User: I'm looking at 5-carboxymethyl-2-hydroxymuconate isomerase from Paenibacillaceae, and at a nanobody meant to bind it. Which surface of the enzyme does the binder cover?
Target sequence: MEHWISKTRKIIGVGPNFKAFRAEKGITHSEDPFLFLKSPESLTTDEHIHLPLSLSEIICEVEMAVIIGKDAKHITEKDVPSIVAGYALVNDMTASAHFDTGRFKMFDRLTPVGPLVQEIDPCDVTLEMRVNGVLVQRDHTSQMLFSAHWLVSHISDIMTLREGDIILTGTPANPQYGKDGDTIELISPQLGYTKHTIHWGP
Starting nanobody: QVQLVETGGGLVQPGGSLKLSCAASGSSISGYDMGWYRQAPGKQRELVATMSTSGKIISEDSVKGRFTISRDNAKNTVYLQMNSLKPEDTAVYYCNAVYPITYYLSYWGQGTQVTVSS

Backbone model:
């Protein structure tokens, strides 16, 4: 984990990609994925996530991350496996009070990330999130509108992908606010387990 | 924050008509994709019709030709004209507003009951 994190130059996330989450939001008029960037400074492996009160609120979103292992541009879907270093569980946290200013994904520590896992089929991954032990999100990557390989290929036509870059592939329905003291568990039979606790304030 | 309030539901006989209204407050609907959904008891909420900010309409096949979505940005209101109503149209009808640039801004009304029964 540690070595590839130091190489990350950009994190590219995707708007609602799971069919159930799109239905939850009433999304019917989208032809392309909505893409956004997160700063590499948002990455953390800390079990305790300290957030300044000035953010006001955050939303937790379990996702599968794709970690790029080799530089690429204009890569076809079938060739994507040749440039992927692996996959990880991630919390794609959203500073929801900041939608109007465009800063909703920009803040430090908003991307807690789990260990890198290799040799899995990204189309056959189950994602779960529990908050204080209660199951709140669960879905399977076969329910993504845009597959992980498709997203990597599509993004490589927009910008050069570099070793250490991260592509976030979307969250299931029912993302959850993170309150002070909440324990967030990210769980996947294929990607393993990651836990972090939210702390608001100094 | 957008608040949405649906009105115009009620009891109607098969073959009848209703016009639902969705009044918005807190922001102008001109920047939002607007939609109508419905949920019958024990079923999942399903699409009825949506209209994008540019006026593109998507409708569920079972309501095409019978239901018409429209909007009046000056009155900040979205409508659903329902004609040739059938018992299977019985449901709670919900209004939805989605900000198309970021789909995280999505708002739902509390719903209005439509019952089609003789």
């Amino acid at each position: 984990m540690e070595h590839w994190i130091s190489k990350t130059r950009k994190i590219i996330g995707v708007g609602p990609n799971f069919k159930a989450f799109r239905a939850e939001k009433g999304i019917t008029h989208s032809e392309d994925p909505f893409l956004f960037l997160k700063s590499p400074e948002s990455l953390t492996t800390d079990e305790h996530i300290h957030l300044p009160l000035s953010l006001s609120e955050i939303i937790c979103e379990v996702e599968m991350a794709v970690i790029i292992g080799k530089d690429a541009k204009h890569i076809t879907e079938k060739d994507v496996p040749s440039i992927v270093a692996g996959y990880a569980l991630v919390n794609d946290m959203t500073a929801s009070a900041h939608f109007d200013t465009g800063r909703f994904k920009m803040f430090d520590r908003l991307t807690p990330v789990g260990p890198l896992v290799q040799e899995i089929d990204p189309c056959d991954v189950t994602l779960e999130m529990r908050v204080n032990g209660v199951l709140v999100q669960r879905d399977h990557t076969s329910q993504m509108l845009f597959s992980a390989h498709w997203l990597v290929s599509h993004i490589s036509d927009i910008m050069t992908l570099r070793e250490g870059d991260i592509i976030l592939t979307g969250t299931p329905a029912n993302p959850q606010y993170g309150k002070d003291g909440d324990t967030i568990e990210l769980i996947s039979p294929q990607l393993g387990y990651t836990k972090h606790t939210i702390h608001w304030g100094p | 924050q957008v608040q949405l309030v649906e009105t115009g539901g009620g009891l109607v006989q098969p073959g009848g008509s209703l016009k639902l209204s969705c009044a918005a407050s807190g922001s102008s609907i001109s920047g939002y994709d607007m939609g109508w959904y419905r949920q019958a008891p024990g079923k999942q909420r399903e699409l009825v019709a949506t209209m994008s900010t540019s006026g593109k309409i998507i409708s569920e096949d079972s309501v095409k030709g019978r239901f018409t979505i429209s909007r009046d940005n000056a009155k900040n209101t979205v409508y659903l004209q329902m004609n040739s109503l059938k018992p299977e149209d019985t449901a709670v009808y919900y209004c939805n507003a989605v900000y198309p640039i970021t789909y995280y801004l999505s708002y739902w009304g509390q719903g209005t009951q439509v019952t089609v029964s003789s």

Reply: Counting positions straight along each chain, it covers mainly the target stretch from E24 to E31, plus P16 and a patch around F99, F104 and K105. CDR2 takes one end: T50 hydrogen-bonds to target T28 and H29, I58 packs on both, and K56 forms a salt bridge with E31. CDR3 takes the rest. Y103 packs on P16 and I27, Y104 on F99, F104 and K105, and the S106 side chain hydrogen-bonds to the backbone of K25. From the framework, Y37 and W108 hold the backbone of G26 and E24.

Nothing here was measured in a lab: the structures are computed, and each effect is called from a structure prediction model's score for the interface.

User: Take that design as the baseline. What happens with a triple mutant: I to V at position 58, I to V at 101 and L to N at 105?

Reply: The model predicts a large loss, so the baseline stays. I58 packs on target T28 and H29, L105 packs on F99, and I101 only grazes F34. The mutant has no reliable pose, so its new contacts can't be read. Putting a polar N where L105 meets an aromatic ring may hurt, but the three mutations came together and none can be blamed alone.

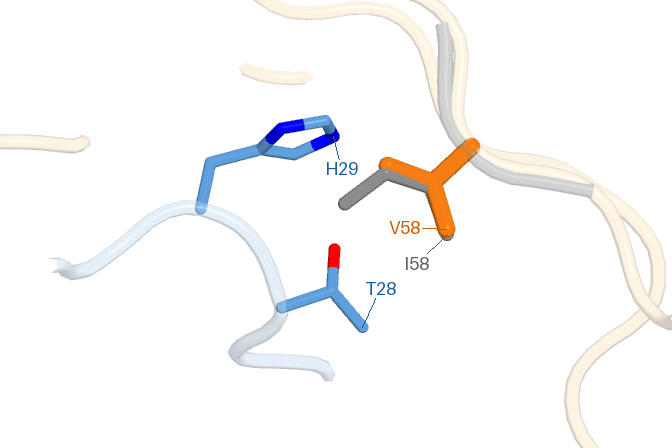
I to V at position 58, laid onto the earlier design's pose, near target T28 and H29 (old side chain gray, new one orange, target residues blue). Only one of the repeated predictions is pictured each time, with dashes for its possible hydrogen bonds; the text follows the consensus of the predictions, so the two can differ.

User: And S to T at position 52, I to L at 58 and T to P at 102, all together?

Reply: This mutant is inferior by the score, and the baseline is kept. Before the change, S52 packs on target H29, I58 on T28 and H29, and T102 on F104. Afterwards the model settles on no dependable arrangement. P is much more rigid than T, which could disturb the CDR3 loop, but the blame can't be divided among the three.

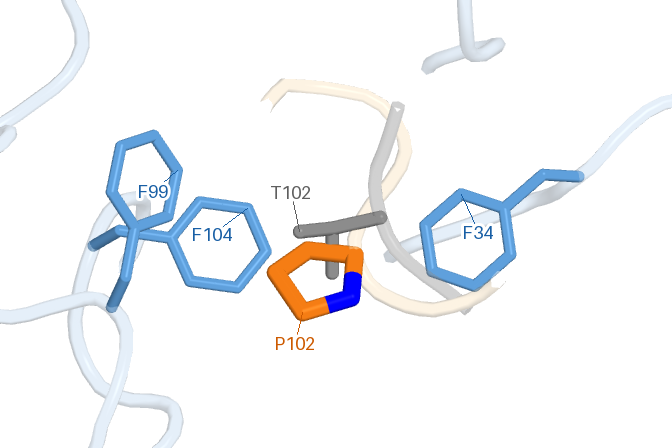
T to P at position 102, with target F34, F99 and F104.

User: Now a single mutation: Y to F at position 104, which removes only a hydroxyl.

Reply: A predicted gain, and this mutant becomes the baseline. Y104 packs on target F99, F104 and K105, and its backbone hydrogen-bonds to K25. F104 of the binder keeps that backbone bond but loses the listed packing. Elsewhere, the side chain of N96 gains a hydrogen bond to the backbone of K25. The hydroxyl seems dispensable here, and the new N96 bond may account for part of the gain.

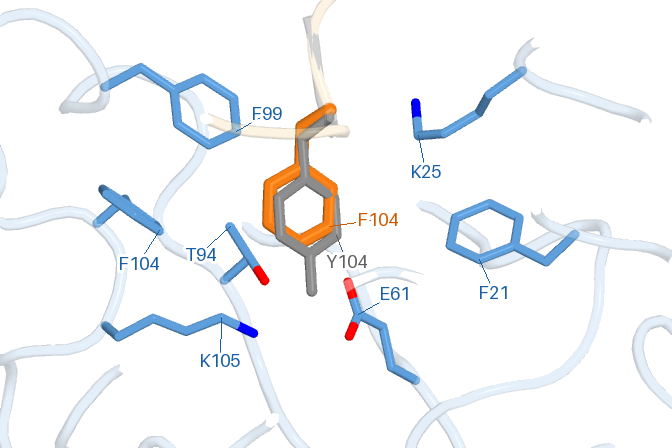
Y to F at position 104, with target F21, K25, E61, T94, F99, F104 and K105.

User: With F104 in place, what about its neighbor, Y to H at position 103?

Reply: That one is less likely to bind, by the model, so Y103 stays. In the baseline Y103 has only a faint contact with target K25, whereas H103 packs on P16 and I27. Yet the mutant gives up two contacts elsewhere: T50 no longer packs on T28, and N96 loses its bond to the backbone of K25. The local gain probably doesn't repay those losses.

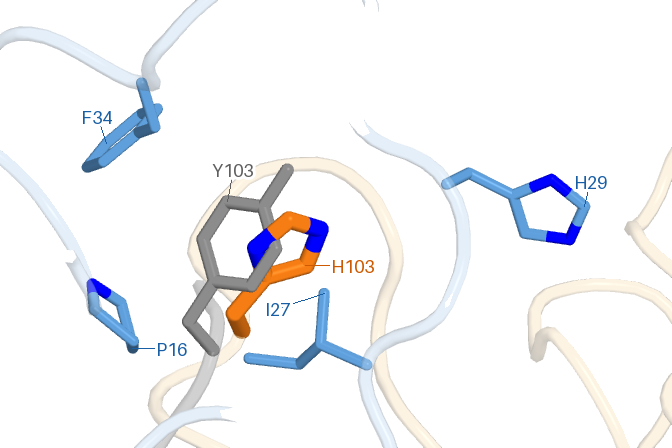
Y to H at position 103, with target P16, I27, H29 and F34.

User: Next, D to E at position 33 in CDR1. The charge is the same and the side chain is one carbon longer.

Reply: The predicted loss is large, and D33 is retained. D33 packs on target H29, while E33 comes with no pose that can be trusted. Since the charge is unchanged, the extra length is the likely problem: this spot may have little room to spare.

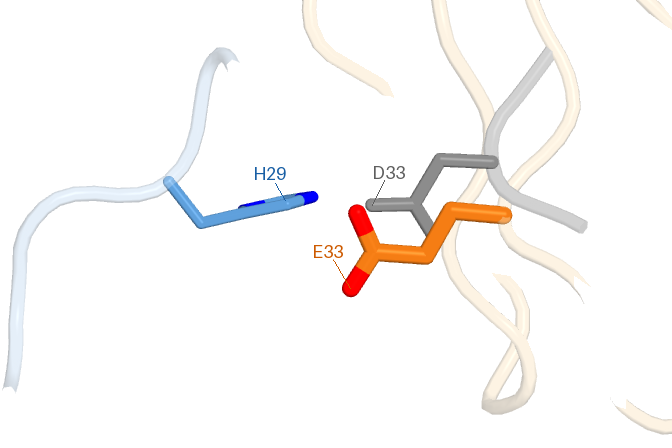
D to E at position 33, beside target H29.

User: Back to position 104, this time F to E.

Reply: By the score this mutant is far inferior, so F104 remains. The listed contact of the binder's F104 is a backbone hydrogen bond to target K25, which any residue could in principle make. With E104 the model no longer places the interface with confidence. That suggests the side chain matters too, and that a charged chain is a poor stand-in for an aromatic ring.

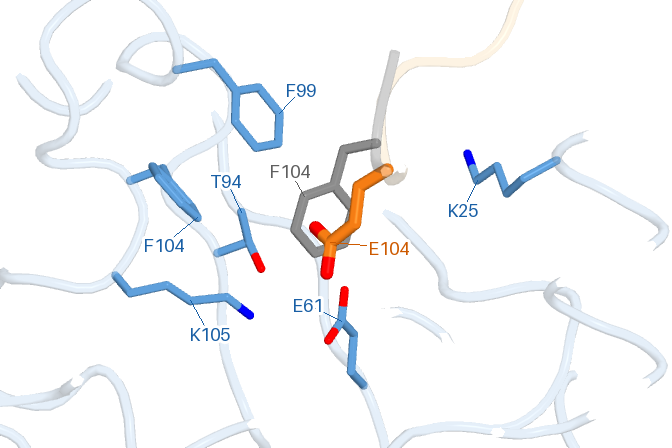
F to E at position 104, with target K25, E61, T94, F99, F104 and K105.

User: What about three at once: T to S at position 50, M to T at 51 and Y to R at 99?

Reply: The model rates this triple mutant more likely to bind, and it becomes the baseline. S50 keeps the hydrogen bonds T50 made to target T28 and H29, while its packing moves from T28 to H29. Position 51 grazes H29 both before and after, and position 99 has no steady contact either way. V98 stops packing on G26. These contacts don't explain the gain, and it can't be assigned to any one of the three.

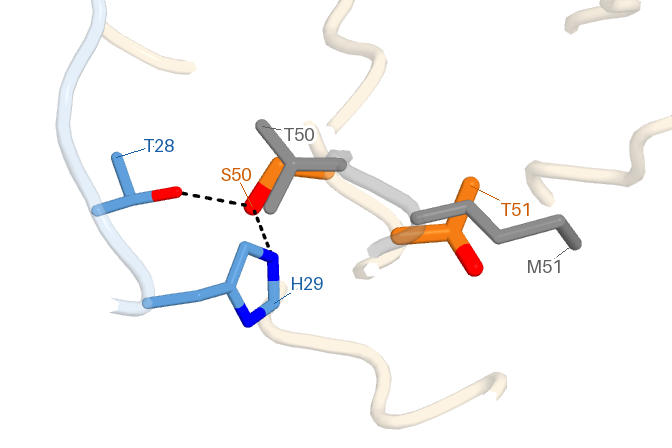
T to S at position 50 and M to T at position 51, with target T28 and H29.

User: From that baseline, S to N at position 52?

Reply: A predicted loss, so S52 is kept. N52 preserves what S52 does, with its backbone hydrogen-bonded to target H29 and its side chain packed there. T102 even gains packing on F99. What disappears is the salt bridge between the binder's K56 and E31 of the target. The bulkier N may disturb that neighboring pair, at a cost the new packing doesn't cover.

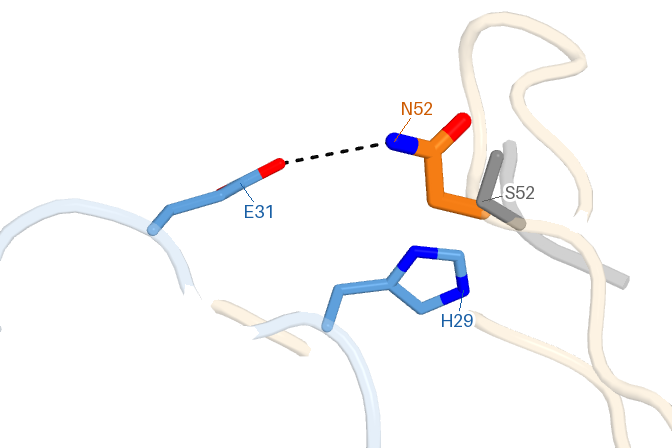
S to N at position 52, with target H29 and E31.

User: And N to R at position 96, in CDR3?

Reply: This brings a large predicted loss, and N96 stays. The N96 side chain hydrogen-bonds to the backbone of target K25. R96 yields no settled pose. R is much longer than N and carries a positive charge, which is probably unwelcome so close to a lysine.

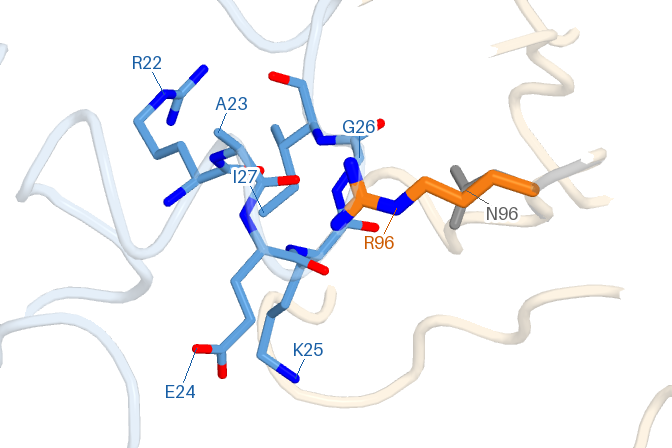
N to R at position 96, laid onto the earlier design's pose, with target R22, A23, E24, K25, G26 and I27.

User: Position 33 again: D to S, which is shorter and uncharged.

Reply: Far less likely to bind, by the model, so the baseline is unchanged. D33 packs on target H29, and S33 leaves the pose uncertain. E kept the charge but was too long; S is small but has no charge. Taken together, the two mutants suggest that D suits this place through both its size and its charge.

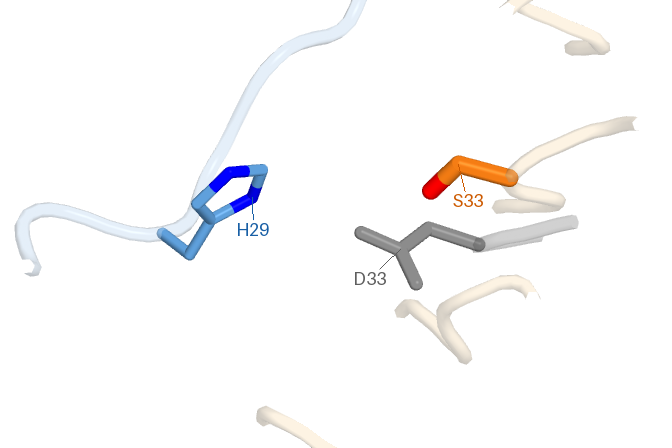
D to S at position 33, beside target H29.

User: Position 96 once more, with a greasy side chain: N to L?

Reply: The mutant is inferior by a wide margin, and N96 is kept. L96 does pack on target G26, but it can't make the side-chain hydrogen bond that N96 makes to the backbone of K25. W108 also loses both its hydrogen bond to the backbone of E24 and its packing on G26. A nonpolar chain likely fails here because the spot calls for a polar partner.

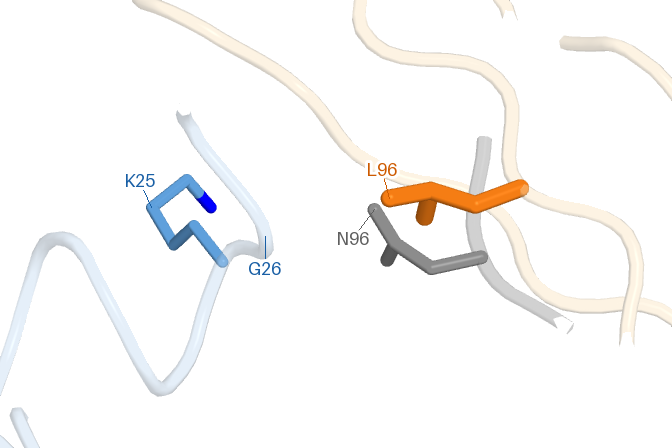
N to L at position 96, with target K25 and G26.

User: Then S to D at position 106, which places a negative charge near K25?

Reply: Despite that apparent match of charges, a large loss is predicted, and S106 stays. S106 packs on target K25, and its side chain hydrogen-bonds to the backbone there. With D106 the model finds no convincing pose. The bond is to the lysine's backbone rather than its charged end, so added charge may bring little while added bulk gets in the way.

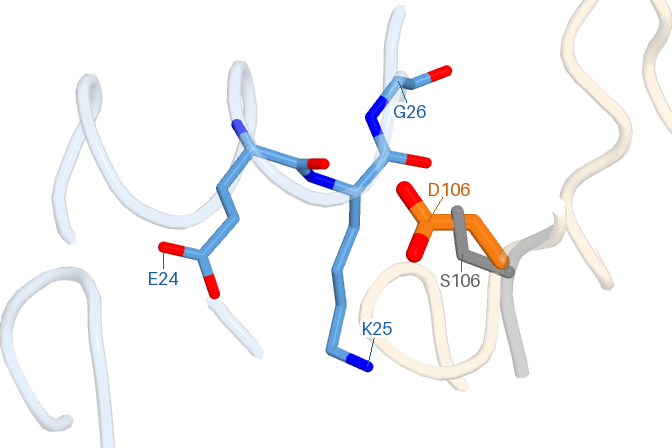
S to D at position 106, laid onto the earlier design's pose, with target E24, K25 and G26.

User: Does a neutral side chain do any differently there: S to Q at position 106?

Reply: No, this too is a large predicted loss, and the baseline holds. The same S106 contacts with K25 are at stake, and Q106 gives no clear placement. Q is polar and uncharged, so charge can't be the whole story. D and Q are both larger than S, which points to a tight fit.

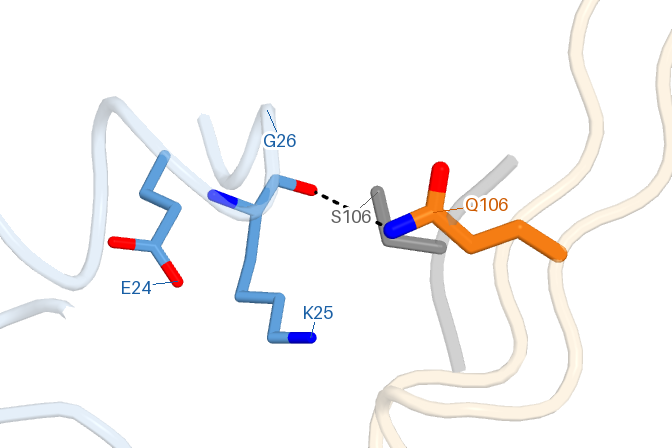
S to Q at position 106, with target E24, K25 and G26.

User: Now another triple mutant: I to R at position 58, Y to F at 103 and F to N at 104.

Reply: The score drops sharply, and none of the three is carried forward. In the current baseline, I58 packs on target H29. Y103 hydrogen-bonds to E61 and packs on T94, F99 and F104, while the binder's F104 packs on P16, I27 and F34. The mutant has no confident replacement for any of this. It takes away a hydroxyl that bonds to E61 and two nonpolar side chains, any of which could matter, but the trio doesn't separate them.

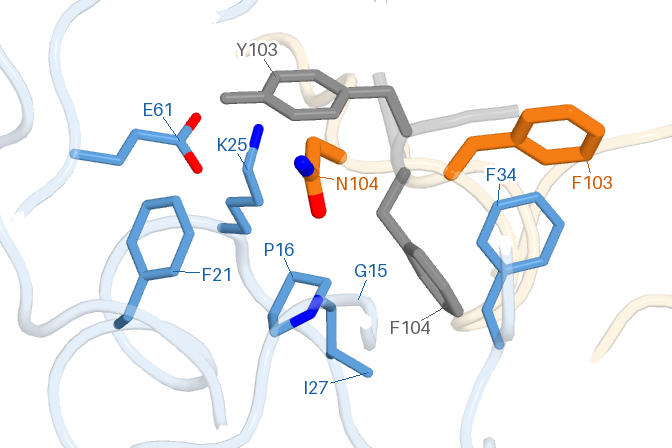
Y to F at position 103 and F to N at position 104, laid onto the earlier design's pose, with target G15, P16, F21, K25, I27, F34 and E61.

User: What if T becomes G at position 102, leaving no side chain at all?

Reply: The mutant is superior by the score and becomes the baseline. T102 only brushes target F34 and F99, and G102 does little more with F34 and F104. The listed change is next door, where Y103 gains packing on I59. G is smaller and more flexible than T, which may let the loop seat Y103 better.

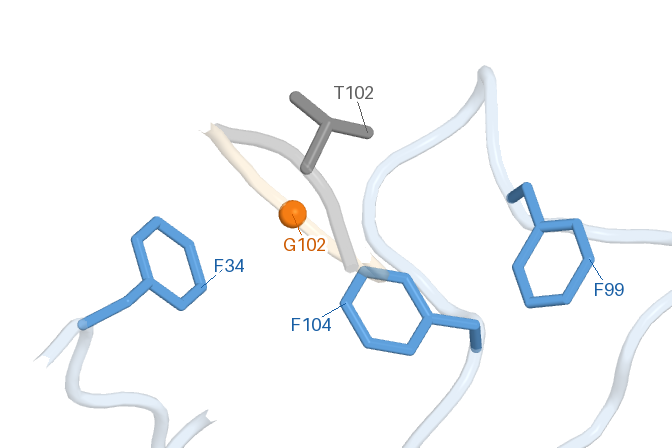
T to G at position 102, with target F34, F99 and F104.

User: And G to V at that same position 102?

Reply: A large predicted loss, so G102 stays. V102 gains contacts: it packs on target F99, I101 packs on F34 and Y103 on P16. In exchange, I58 loses T28, N96 loses its bond to the backbone of K25, and Y103 loses I59. The bulk of V probably shifts the loop away from its better-placed contacts.

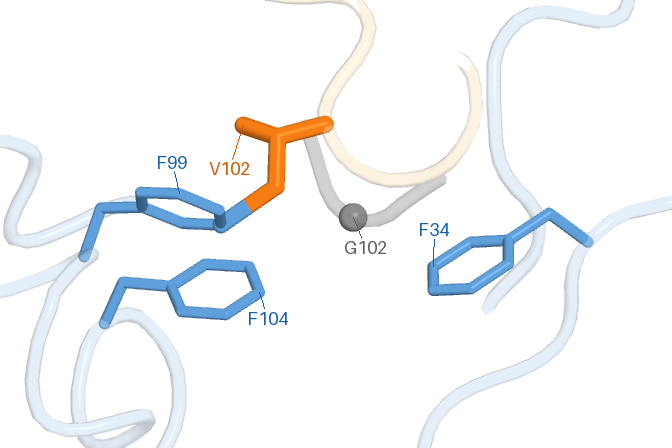
G to V at position 102, with target F34, F99 and F104.

User: So which sequence stands as the best?

Reply: The one carrying S50, T51, R99, G102 and F104, with a large predicted gain over the starting nanobody.
Best design: QVQLVETGGGLVQPGGSLKLSCAASGSSISGYDMGWYRQAPGKQRELVASTSTSGKIISEDSVKGRFTISRDNAKNTVYLQMNSLKPEDTAVYYCNAVRPIGYFLSYWGQGTQVTVSS
In its modelled complex, R99 also forms a salt bridge with target D100, a contact not seen when that mutation first came in.

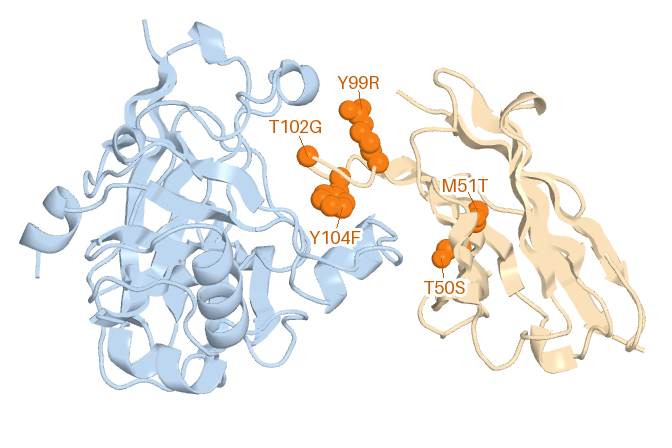
The whole final complex, target in pale blue and binder in pale orange, with the side chains that differ from the start as orange spheres.

User: What does this target want from a binder?

Reply: The predictions favor small, exact polar side chains along the target's 24 to 31 stretch. N96 and S106 both hydrogen-bond to the backbone of K25, and each substitute tried there, R or L at 96 and D or Q at 106, brings a large predicted loss. D33 beside H29 is just as strict, failing both as E and as S. S52 is better left alone, since N costs the K56 salt bridge with E31.

Around P16, I27 and F34, they favor an aromatic at position 104, with F ahead of Y and E far behind. Y suits position 103, where it reaches E61, T94 and F99; H is worse, and F was tried only within a failed trio. Position 102 favors G: T is acceptable, V is not, and P was never tested alone.

Some lessons stay open. I58 packs on T28 and H29, but V, L and R were tried there only alongside other mutations. The gain from S50, T51 and R99 is likewise shared. Above all, avoid bulk or misplaced charge where a small side chain already fits, and don't judge a mutation by its new contacts alone: H103, L96 and V102 all gained packing, yet were predicted to bind less well.